# Mutating an antibody Fv against primosomal replication protein N

The target is primosomal replication protein N from Gammaproteobacteria: MAENSSVLTGTLCTSPRKKISPAGIPHTYIVMDHRSQQVEAGFPREIYCRMTVVISGKENQITNNKLVKGSNIKASGYLVWHQGRNGSPKIVLHAHSIELMN

The starting Fv, numbered sequentially along each chain, is: VH: QVQLQQPGAEVVKPGASVRLSCKASGYDIDDHHINWVKQRPGQGLEWIGNIYAELDVANHNEKFKSKATLTADTSSSTAYMQLSSLTSDDSAVYYCARFHNTQPKFDYWGQGTTLTVSS VL: DVQMTQSPASLSVSVGETVTITCRASENIRTFLAWYQQKQGKSPQLLVYAASSLEAGVPSRFSGSGSGTQYSLKINSLQSEDFGSYYCQHIPTSDYTFGSGTKLEIK

A model of the two together, with the target as the first chain:
Amino acid sequence: MAENSSVLTGTLCTSPRKKISPAGIPHTYIVMDHRSQQVEAGFPREIYCRMTVVISGKENQITNNKLVKGSNIKASGYLVWHQGRNGSPKIVLHAHSIELMN
Amino acid sequence: QVQLQQPGAEVVKPGASVRLSCKASGYDIDDHHINWVKQRPGQGLEWIGNIYAELDVANHNEKFKSKATLTADTSSSTAYMQLSSLTSDDSAVYYCARFHNTQPKFDYWGQGTTLTVSS
Amino acid sequence: DVQMTQSPASLSVSVGETVTITCRASENIRTFLAWYQQKQGKSPQLLVYAASSLEAGVPSRFSGSGSGTQYSLKINSLQSEDFGSYYCQHIPTSDYTFGSGTKLEIK
Repeated sequence: MAENSSVLTGTLCTSPRKKISPAGIPHTYIVMDHRSQQVEAGFPREIYCRMTVVISGKENQITNNKLVKGSNIKASGYLVWHQGRNGSPKIVLHAHSIELMN
Repeated sequence: QVQLQQPGAEVVKPGASVRLSCKASGYDIDDHHINWVKQRPGQGLEWIGNIYAELDVANHNEKFKSKATLTADTSSSTAYMQLSSLTSDDSAVYYCARFHNTQPKFDYWGQGTTLTVSS
Repeated sequence: DVQMTQSPASLSVSVGETVTITCRASENIRTFLAWYQQKQGKSPQLLVYAASSLEAGVPSRFSGSGSGTQYSLKINSLQSEDFGSYYCQHIPTSDYTFGSGTKLEIK
């Protein structure tokens, strides 16, 4: 069984952007600031990243409508490699679920 | 090589608006976010805001929320800041700078645009 | 918002001396702090990020340290090209804050 399952906690850097695809499917785009301390090879490390997260479909709409800049969330989903418009690839988290943690 | 290219100078009249540009090359502006910084003569650095080009959403320092409008055109790899209702207090050097999304730093800076608001 | 208190405001020193510039945050900023050098008429240039990580190409005579609310930039054996202004910067999720600056002058 192939697995691609990721969970990330973080804080929204800015207000969400909402779009509707040509097929009529709603998408909510956020940027999540993740900060944690991890242990790597026995040494503590400060971990930092900003991750683009997309939440698709209507089943998340109540939680999505509550998201604002500064919301603390837990996003669960899978990683997808996106080709940027200017040619640079990036990894995006496609979230099945979002949990507000405030 | 990563570069942020800004015009060197702009001269405008009080009450007008101006749009300052920052052209990024060597990376995708969807990935690392452009920030704007003000520096008046002999003064320190003051963060104005940033633009998340991939979302077309801006954040502002509250002080600049009504003064500055931040946008980006990803097809031309250019960020813009429009400053409205200009007064002499807006005369300053305006820098754009890149925020790195996996290392917390402003690693590349434009050379700055010197804005002079003069009657 | 987090307030950043930078000291000293200015400092007159000679080539070869060792200099320490400090930045105090009003709350714990967990090493999310950067240091920049700005020479007169030029844009700022990154020296240190994450409190102690030296940016590539920056001379090893520069070093950053600190944790919690207290952070320092040290310049060992100061060179003539090191004169200028120095700024710390807090890196929160948004609403970045610069310190007020330290002007480092010869003599």

All structures and binding effects described here are computed predictions, not measurements.

## Trial 1: VL F32L and I91V

VL Phe32 in CDR-L1 packs against target Arg35 and Tyr48, and the backbone of VL Ile91 in CDR-L3 hydrogen-bonds to Arg35. Shrinking both side chains presumably makes the Fv a better binder than the starting design, and this variant becomes the baseline.

VL Leu32 keeps both partners, while VL Val91 has no stable contact. VL Thr93 gains a hydrogen bond to target Asp33. The smaller residues may let the loops settle differently, but neither can be credited alone.

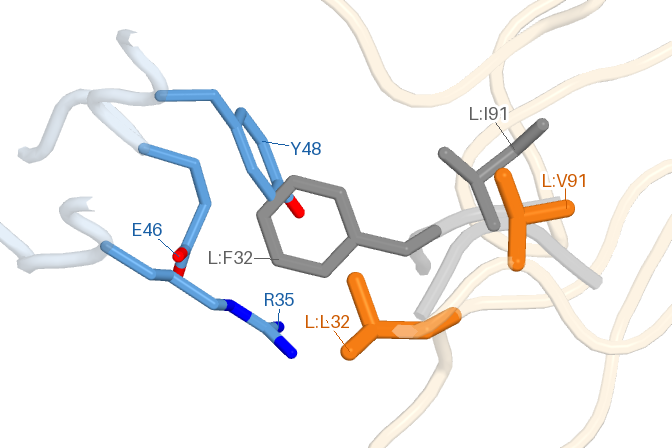
VL F32L and I91V near target Arg35, Glu46 and Tyr48, with old side chains gray, new ones orange and target residues blue. These views use one predicted model apiece and draw its polar contacts as dashes; only those that persist from model to model count as bonds in the text.

## Trial 2: VH D28L and VL R30E

VH Asp28 in CDR-H1 grazes target Gly84 and Ser88. VL Arg30 bonds through its backbone to target Arg35, placing like charges close together. After both mutations, predicted affinity is roughly maintained, so the baseline stays.

VH Leu28 packs on Ser88, but VL Glu30 finds no lasting partner. Relief of the repulsion may be offset by loss of the backbone bond.

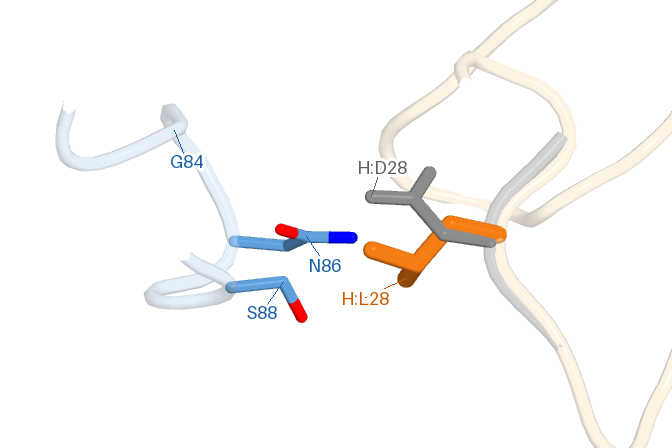
VH D28L beside target Gly84, Asn86 and Ser88.

## Trial 3: VH H33F

VH His33 in CDR-H1 has no consistent contact with the target. When you put phenylalanine there, computed affinity holds about level, and the mutation is not kept.

The ring packs against target Cys13, Thr14, Val31 and Arg50, but VH Tyr52 gives up its contacts with Cys13, Thr14 and Arg50. One aromatic residue seems largely to take over from another.

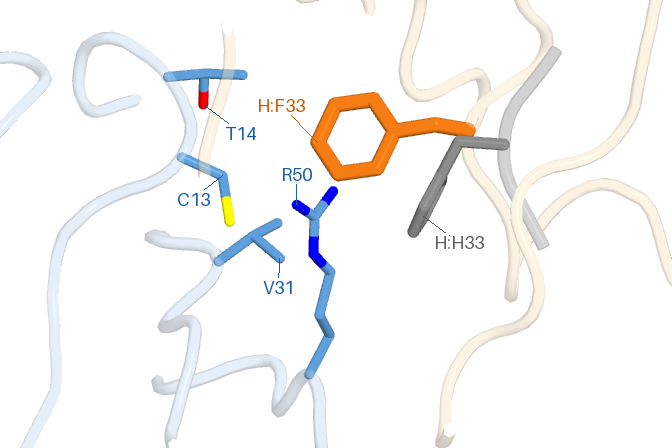
VH H33F with target Cys13, Thr14, Val31 and Arg50.

## Trial 4: VH D28E and V57L, VL R30G and T93D

VH Asp28 skims target Gly84 and Ser88, VH Val57 rests on Thr14 and Arg17, and VL Arg30 bonds to Arg35. VL Thr93 packs on target Thr11, Cys13 and Asp33 and hydrogen-bonds to Asp33 and Arg50. This variant is predicted to bind far worse and is dropped.

No reliable pose emerges, so there are no new contacts to read. One suspect is VL Asp93, which would put a carboxylate beside that of target Asp33.

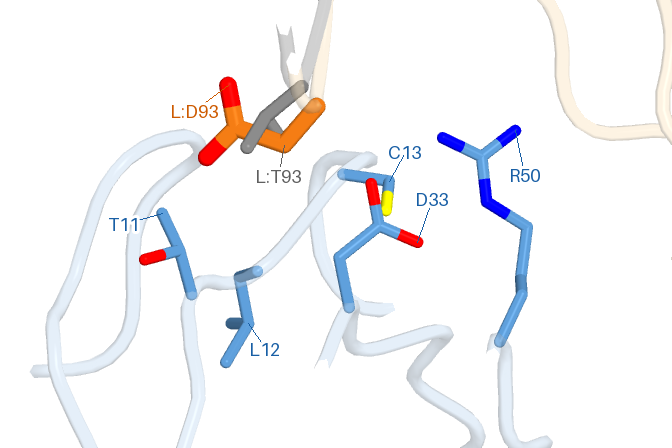
VL T93D with target Thr11, Leu12, Cys13, Asp33 and Arg50.

## Trial 5: VL D95Q

VL Asp95 in CDR-L3 forms a salt bridge with target Lys69. With glutamine instead, modelled binding strength seems lower than the baseline's, and the aspartate stays.

VL Gln95 only brushes the lysine. VH Asn59 and VL Ser94 pick up contacts with Lys69, but neutral partners apparently cannot replace the charge pair.

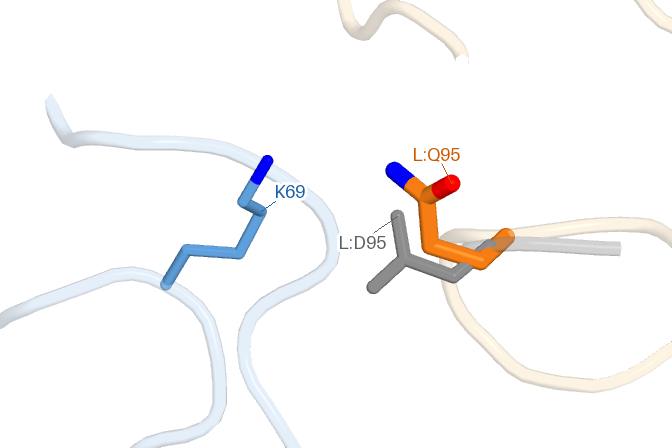
VL D95Q beside target Lys69.

## Trial 6: VH Y52L, L55I, D56E and V57I

In CDR-H2, VH Tyr52 packs on target Cys13, Thr14 and Val31 and hydrogen-bonds to Arg50. VH Leu55 lies against target Arg17 and Tyr29 through Val31, VH Asp56 forms a salt bridge with Arg17, and VH Val57 touches Thr14 and Arg17. In silico, the combination looks like a downgrade, and it is set aside.

Both isoleucines still pack, but VH Leu52 scarcely reaches Val31 and VH Glu56 loses the salt bridge. The missing ring and the longer acid are both plausible causes.

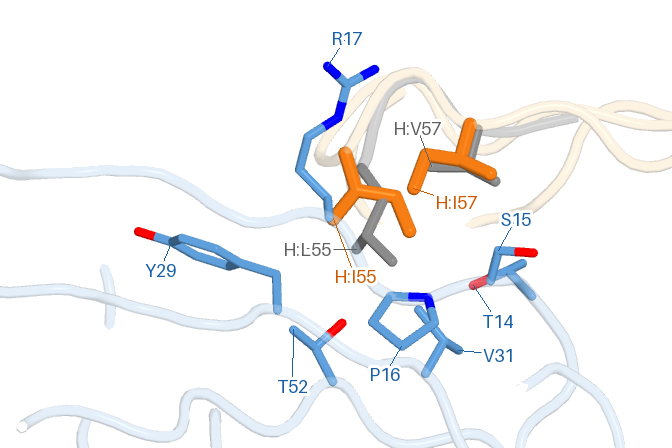
VH L55I and V57I with target Thr14 through Arg17, Tyr29, Val31 and Thr52.

## Trial 7: VH D28S, VL T31D, S94P and Y96L

VH Asp28 lightly touches target Gly84 and Ser88, as VL Ser94 does Cys13 and Lys69. VL Thr31 hydrogen-bonds to target Arg35, and VL Tyr96 to Arg50. Together, the mutations presumably leave binding far inferior to the baseline's, and none is kept.

The new residues make glancing contacts at most. Arg50 loses its bonds to VL Tyr96, VL Pro92 and VH Tyr52, and a new one from VH His33 seems insufficient. Disruption around this arginine is a likely cause.

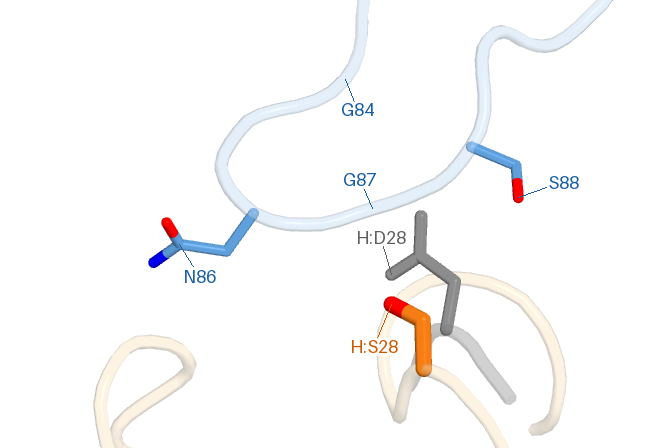
VH D28S near target Gly84, Asn86, Gly87 and Ser88.

## Trial 8: VL L32F and S94T

VL Leu32 packs on target Arg35 and Tyr48, while VL Ser94 just reaches Cys13 and Lys69. With the original phenylalanine restored and threonine added, predicted affinity decreases, so the baseline stands.

VL Thr94 packs more closely and backbone bonds to Arg35 return, but VL Phe32 misses Tyr48. Leucine may fit this setting better, though the contacts give no clear explanation.

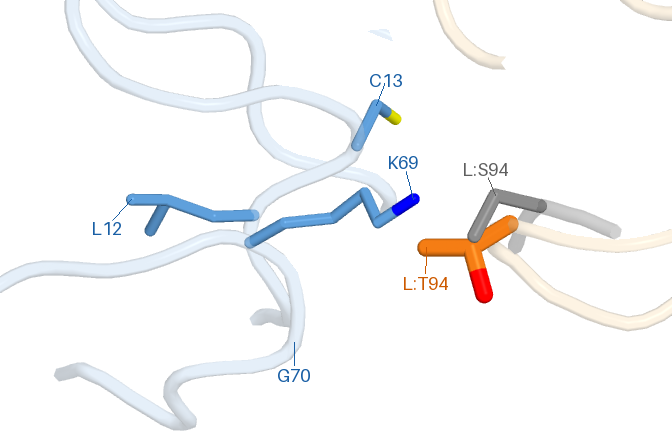
VL S94T with target Leu12, Cys13, Lys69 and Gly70.

## Trial 9: VH P104I

VH Pro104 in CDR-H3 sits against target Tyr48. When you substitute isoleucine, computed affinity falls, and the proline is retained.

VH Ile104 packs on both Tyr48 and Arg50, so lost contact does not account for the result. Proline restricts the backbone and may hold the loop in a useful shape.

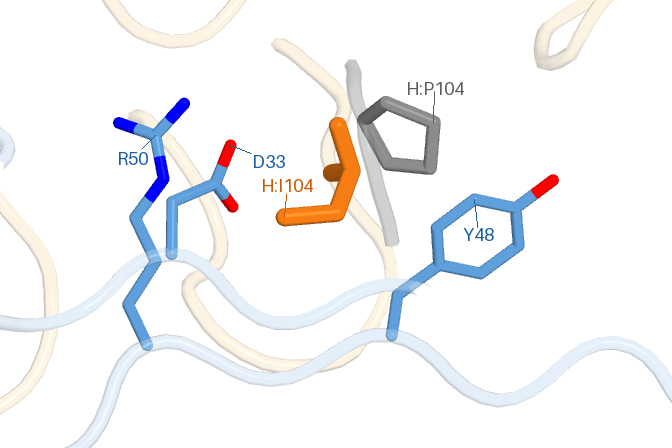
VH P104I near target Asp33, Tyr48 and Arg50.

## Trial 10: VH F99Y

VH Phe99 in CDR-H3 packs against target Arg50. The F99Y variant is predicted to bind better and becomes the baseline.

Tyrosine preserves the packing and adds a hydrogen bond to Arg50, although VL Leu32 slips off target Arg35. The hydroxyl is the only chemical difference, and it probably suits the polar surroundings of the arginine.

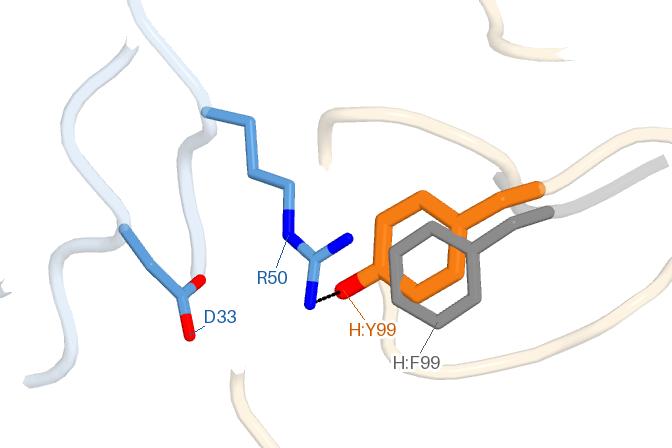
VH F99Y with target Asp33 and Arg50.

## Trial 11: VH D31M, H33F, E54D and N59E

VH Asp31 forms a salt bridge with target Lys90, and VH His33 has no regular partner. VH Glu54 hydrogen-bonds to target Thr52, and VH Asn59 to the backbone of Cys13. Modelled binding strength for this variant seems higher than the baseline's, and all four mutations carry forward.

VH Met31 packs on target Ser88 and Lys90, while VH Asp54 takes over the Lys90 salt bridge and makes a backbone bond with Arg85. VH Phe33 covers target Cys13, Thr14, Val31 and Arg50. VH Glu59 bonds to target Ser15 and pairs with Lys69, and VH Asp28 now bonds to Asn86 and Ser88. Since H33F alone made little difference earlier, the gain probably needs at least one of the other mutations.

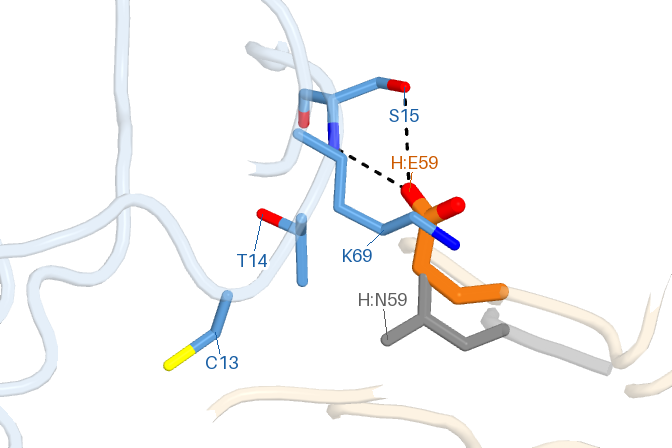
VH N59E with target Cys13, Thr14, Ser15 and Lys69.

## Trial 12: VH D28K and D30Y

VH Asp28 hydrogen-bonds to target Asn86 and Ser88, and VH Asp30 forms a salt bridge with Arg85. Checked in silico, this pair looks like a step down and is discarded.

VH Lys28 makes no persistent contact, while VH Tyr30 packs on target Ser88 and Lys90. The bridge from VH Asp56 to target Arg17 also disappears. Removing two acids and adding a base probably suits this positively charged surface poorly.

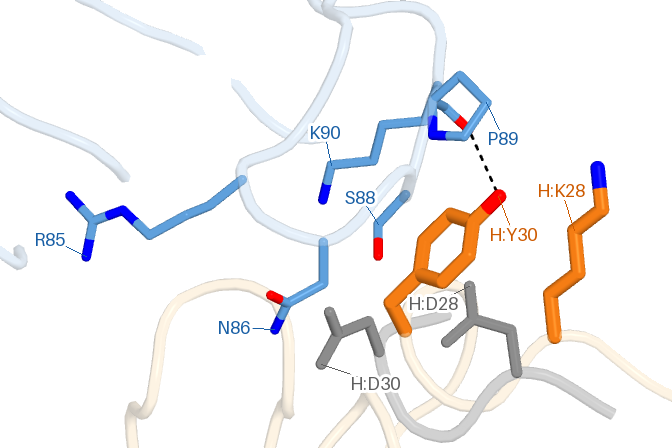
VH D28K and D30Y by target Arg85, Asn86 and Ser88 through Lys90.

## Trial 13: VH Y52L, L55I and Y99F, VL S94T

VH Tyr52 now packs on target Val31 and bonds to Lys90. VH Leu55 contacts target Arg17 and Tyr29, VH Tyr99 lies against Arg50, and VL Ser94 grazes Cys13 and Lys69. These mutations presumably make the binder inferior to the baseline, which stays.

VH Leu52 loses the Lys90 bond and VH Ile55 the backbone bond to Arg17, while VH Phe99 and VL Thr94 keep similar contacts. Reversing the favorable F99Y may also contribute.

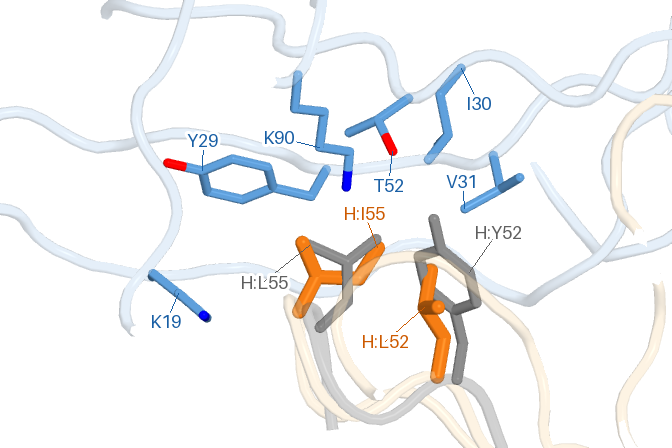
VH Y52L and L55I with target Lys19, Tyr29 through Val31, Thr52 and Lys90.

## Trial 14: VH F33W, E59N, Y99F and T102N

VH Phe33 covers target Cys13, Thr14, Val31 and Arg50, and VH Glu59 engages Thr14, Ser15 and Lys69. VH Tyr99 packs on target Arg50, while VH Thr102 skims Tyr48. Relative to the baseline, predicted affinity decreases, and the variant is dropped.

VH Trp33 misses Arg50, and VH Asn59 exchanges the Ser15 and Lys69 interactions for bonds to Cys13 and Thr14. VH Phe99 reaches Tyr48 as well as Arg50, and VH Asn102 remains peripheral. The lost salt bridge and hydroxyl are reasonable suspects.

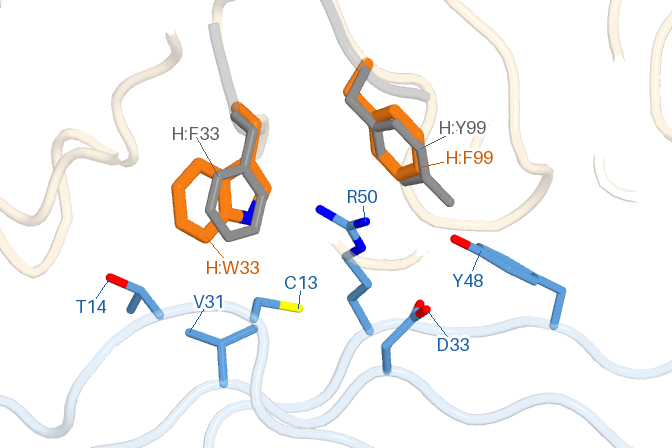
VH F33W and Y99F with target Cys13, Thr14, Val31, Asp33, Tyr48 and Arg50.

## Trial 15: VH Y52E, Y99E and T102Y, VL T93F

VH Tyr52 contacts target Val31 and Lys90, VH Tyr99 packs on Arg50, and VH Thr102 brushes Tyr48. VL Thr93 nestles against target Thr11, Cys13 and Asp33, bonding to Asp33 and Arg50. When you introduce these mutations, computed affinity falls sharply, so none is kept.

VH Glu52 and Glu99 form salt bridges with Lys90 and Arg50, respectively, but the aromatic packing is gone. VL Phe93 touches more of the target yet loses the Asp33 bond, and VH Tyr102 adds little. Charge pairing apparently cannot compensate for these losses.

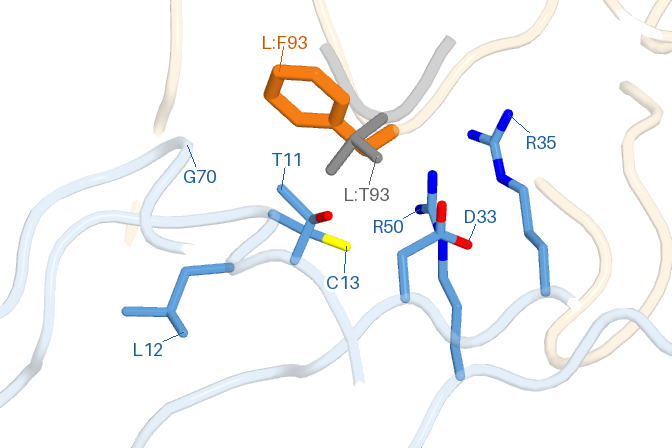
VL T93F with target Thr11 through Cys13, Asp33, Arg35, Arg50 and Gly70.

## Trial 16: VH D28V, D30N and Y52D, VL L32I

VH Asp28 bonds to target Asn86 and Ser88, VH Asp30 pairs with Arg85, and VH Tyr52 contacts Val31 and Lys90. VL Leu32 rests on target Arg35 and Tyr48. This variant is expected to bind much worse and is rejected.

It cannot be placed on the target with confidence, so the cause is uncertain. Removing the two CDR-H1 acids and the tyrosine ring may weaken too many anchors at once.

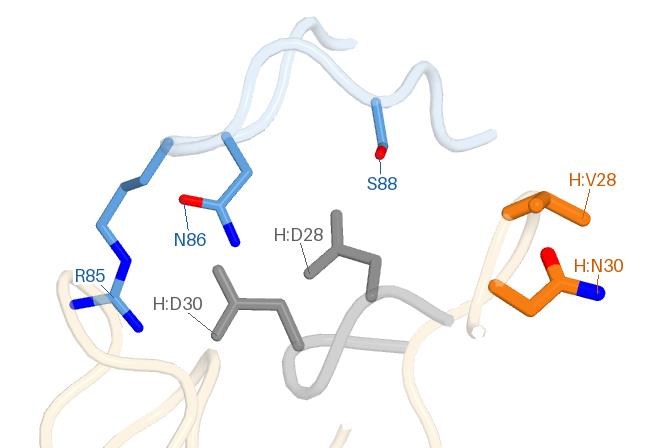
VH D28V and D30N, laid onto the earlier design's pose, near target Arg85, Asn86 and Ser88.

## Trial 17: VH N101Q

VH Asn101 in CDR-H3 makes a backbone-to-backbone hydrogen bond with target Arg50. With glutamine, modelled binding strength seems level with the baseline's, and the asparagine stays.

VH Gln101 keeps that bond and adds a side-chain bond to the Arg50 backbone. The main chain probably does most of the work here.

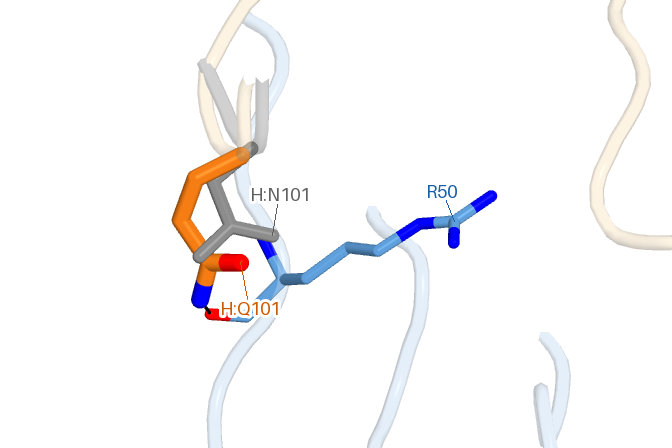
VH N101Q beside target Arg50.

## Trial 18: VH E59N and Y99H

VH Glu59 packs on target Thr14, bonds to Ser15 and pairs with Lys69, while VH Tyr99 lies against Arg50. In silico, this pair looks like a major downgrade, and the baseline is unchanged.

VH Asn59 returns to the target Cys13 backbone, giving up Ser15 and Lys69, and VH Asp28 loses its hydrogen bonds. VH His99 still packs on Arg50, but its smaller ring may be a poor substitute. The two effects cannot be separated.

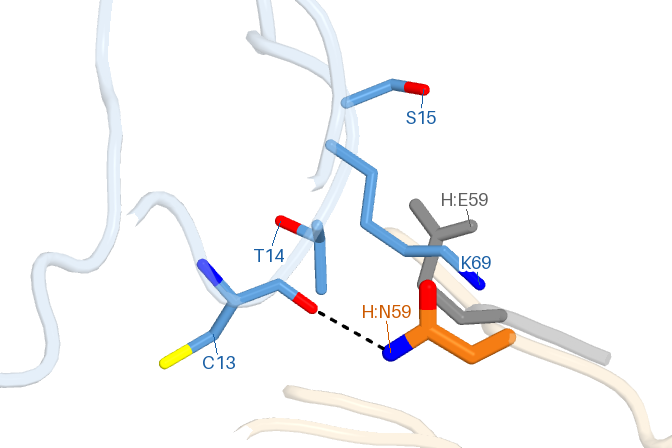
VH E59N with target Cys13, Thr14, Ser15 and Lys69.

## The final design and what the target wants

The best design comes from trial 11 and carries VH D31M, H33F, E54D, N59E and F99Y with VL F32L and I91V. It is predicted to bind far better than the starting Fv, with a confidently modelled interface.

Its sequence is: VH: QVQLQQPGAEVVKPGASVRLSCKASGYDIDMHFINWVKQRPGQGLEWIGNIYADLDVAEHNEKFKSKATLTADTSSSTAYMQLSSLTSDDSAVYYCARYHNTQPKFDYWGQGTTLTVSS VL: DVQMTQSPASLSVSVGETVTITCRASENIRTLLAWYQQKQGKSPQLLVYAASSLEAGVPSRFSGSGSGTQYSLKINSLQSEDFGSYYCQHVPTSDYTFGSGTKLEIK

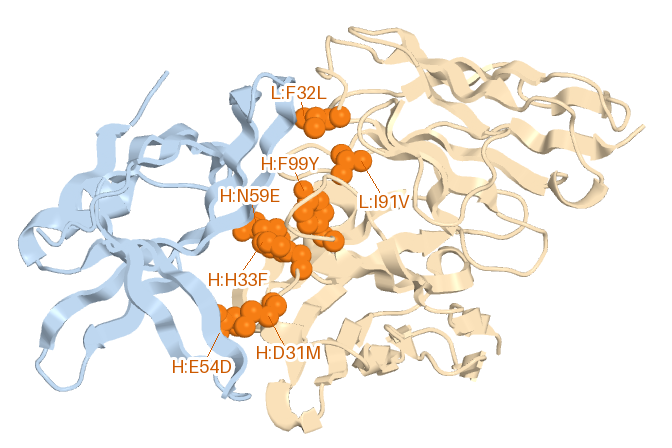
The final complex, with the target pale blue, the binder pale orange and side chains that differ from the start as orange spheres.

The predictions favor aromatic packing and hydrogen bonds around target Arg50 and the neighboring Cys13, Thr14 and Val31. VH Phe33, Tyr52 and Tyr99 supply the rings, supported by bonds from VL Tyr96 and the backbones of VH Asn101, VL Pro92 and VL Thr93. Tyrosine is preferred over phenylalanine at VH 99, and a small polar threonine at VL 93 suits target Asp33. VL Leu32 and VH Pro104 pack on target Tyr48, VH Leu55 on Tyr29, and VH Met31 on Ser88 and Lys90.

Around this center, the predictions favor acids facing the target's basic residues: VH Asp30 at Arg85, VH Asp54 at Lys90, VH Asp56 at Arg17, and VH Glu59 and VL Asp95 at Lys69. VH Asp28 adds hydrogen bonds to target Asn86 and Ser88.

They disfavor neutralizing VL Asp95 or replacing VH Pro104 with isoleucine, each tested alone. Variants that remove the CDR-H1 acids at VH 28 and 30, replace VH Tyr52 or trade the central rings for acids also fare worse, though only combinations support this. Extra contacts alone do not ensure higher predicted affinity.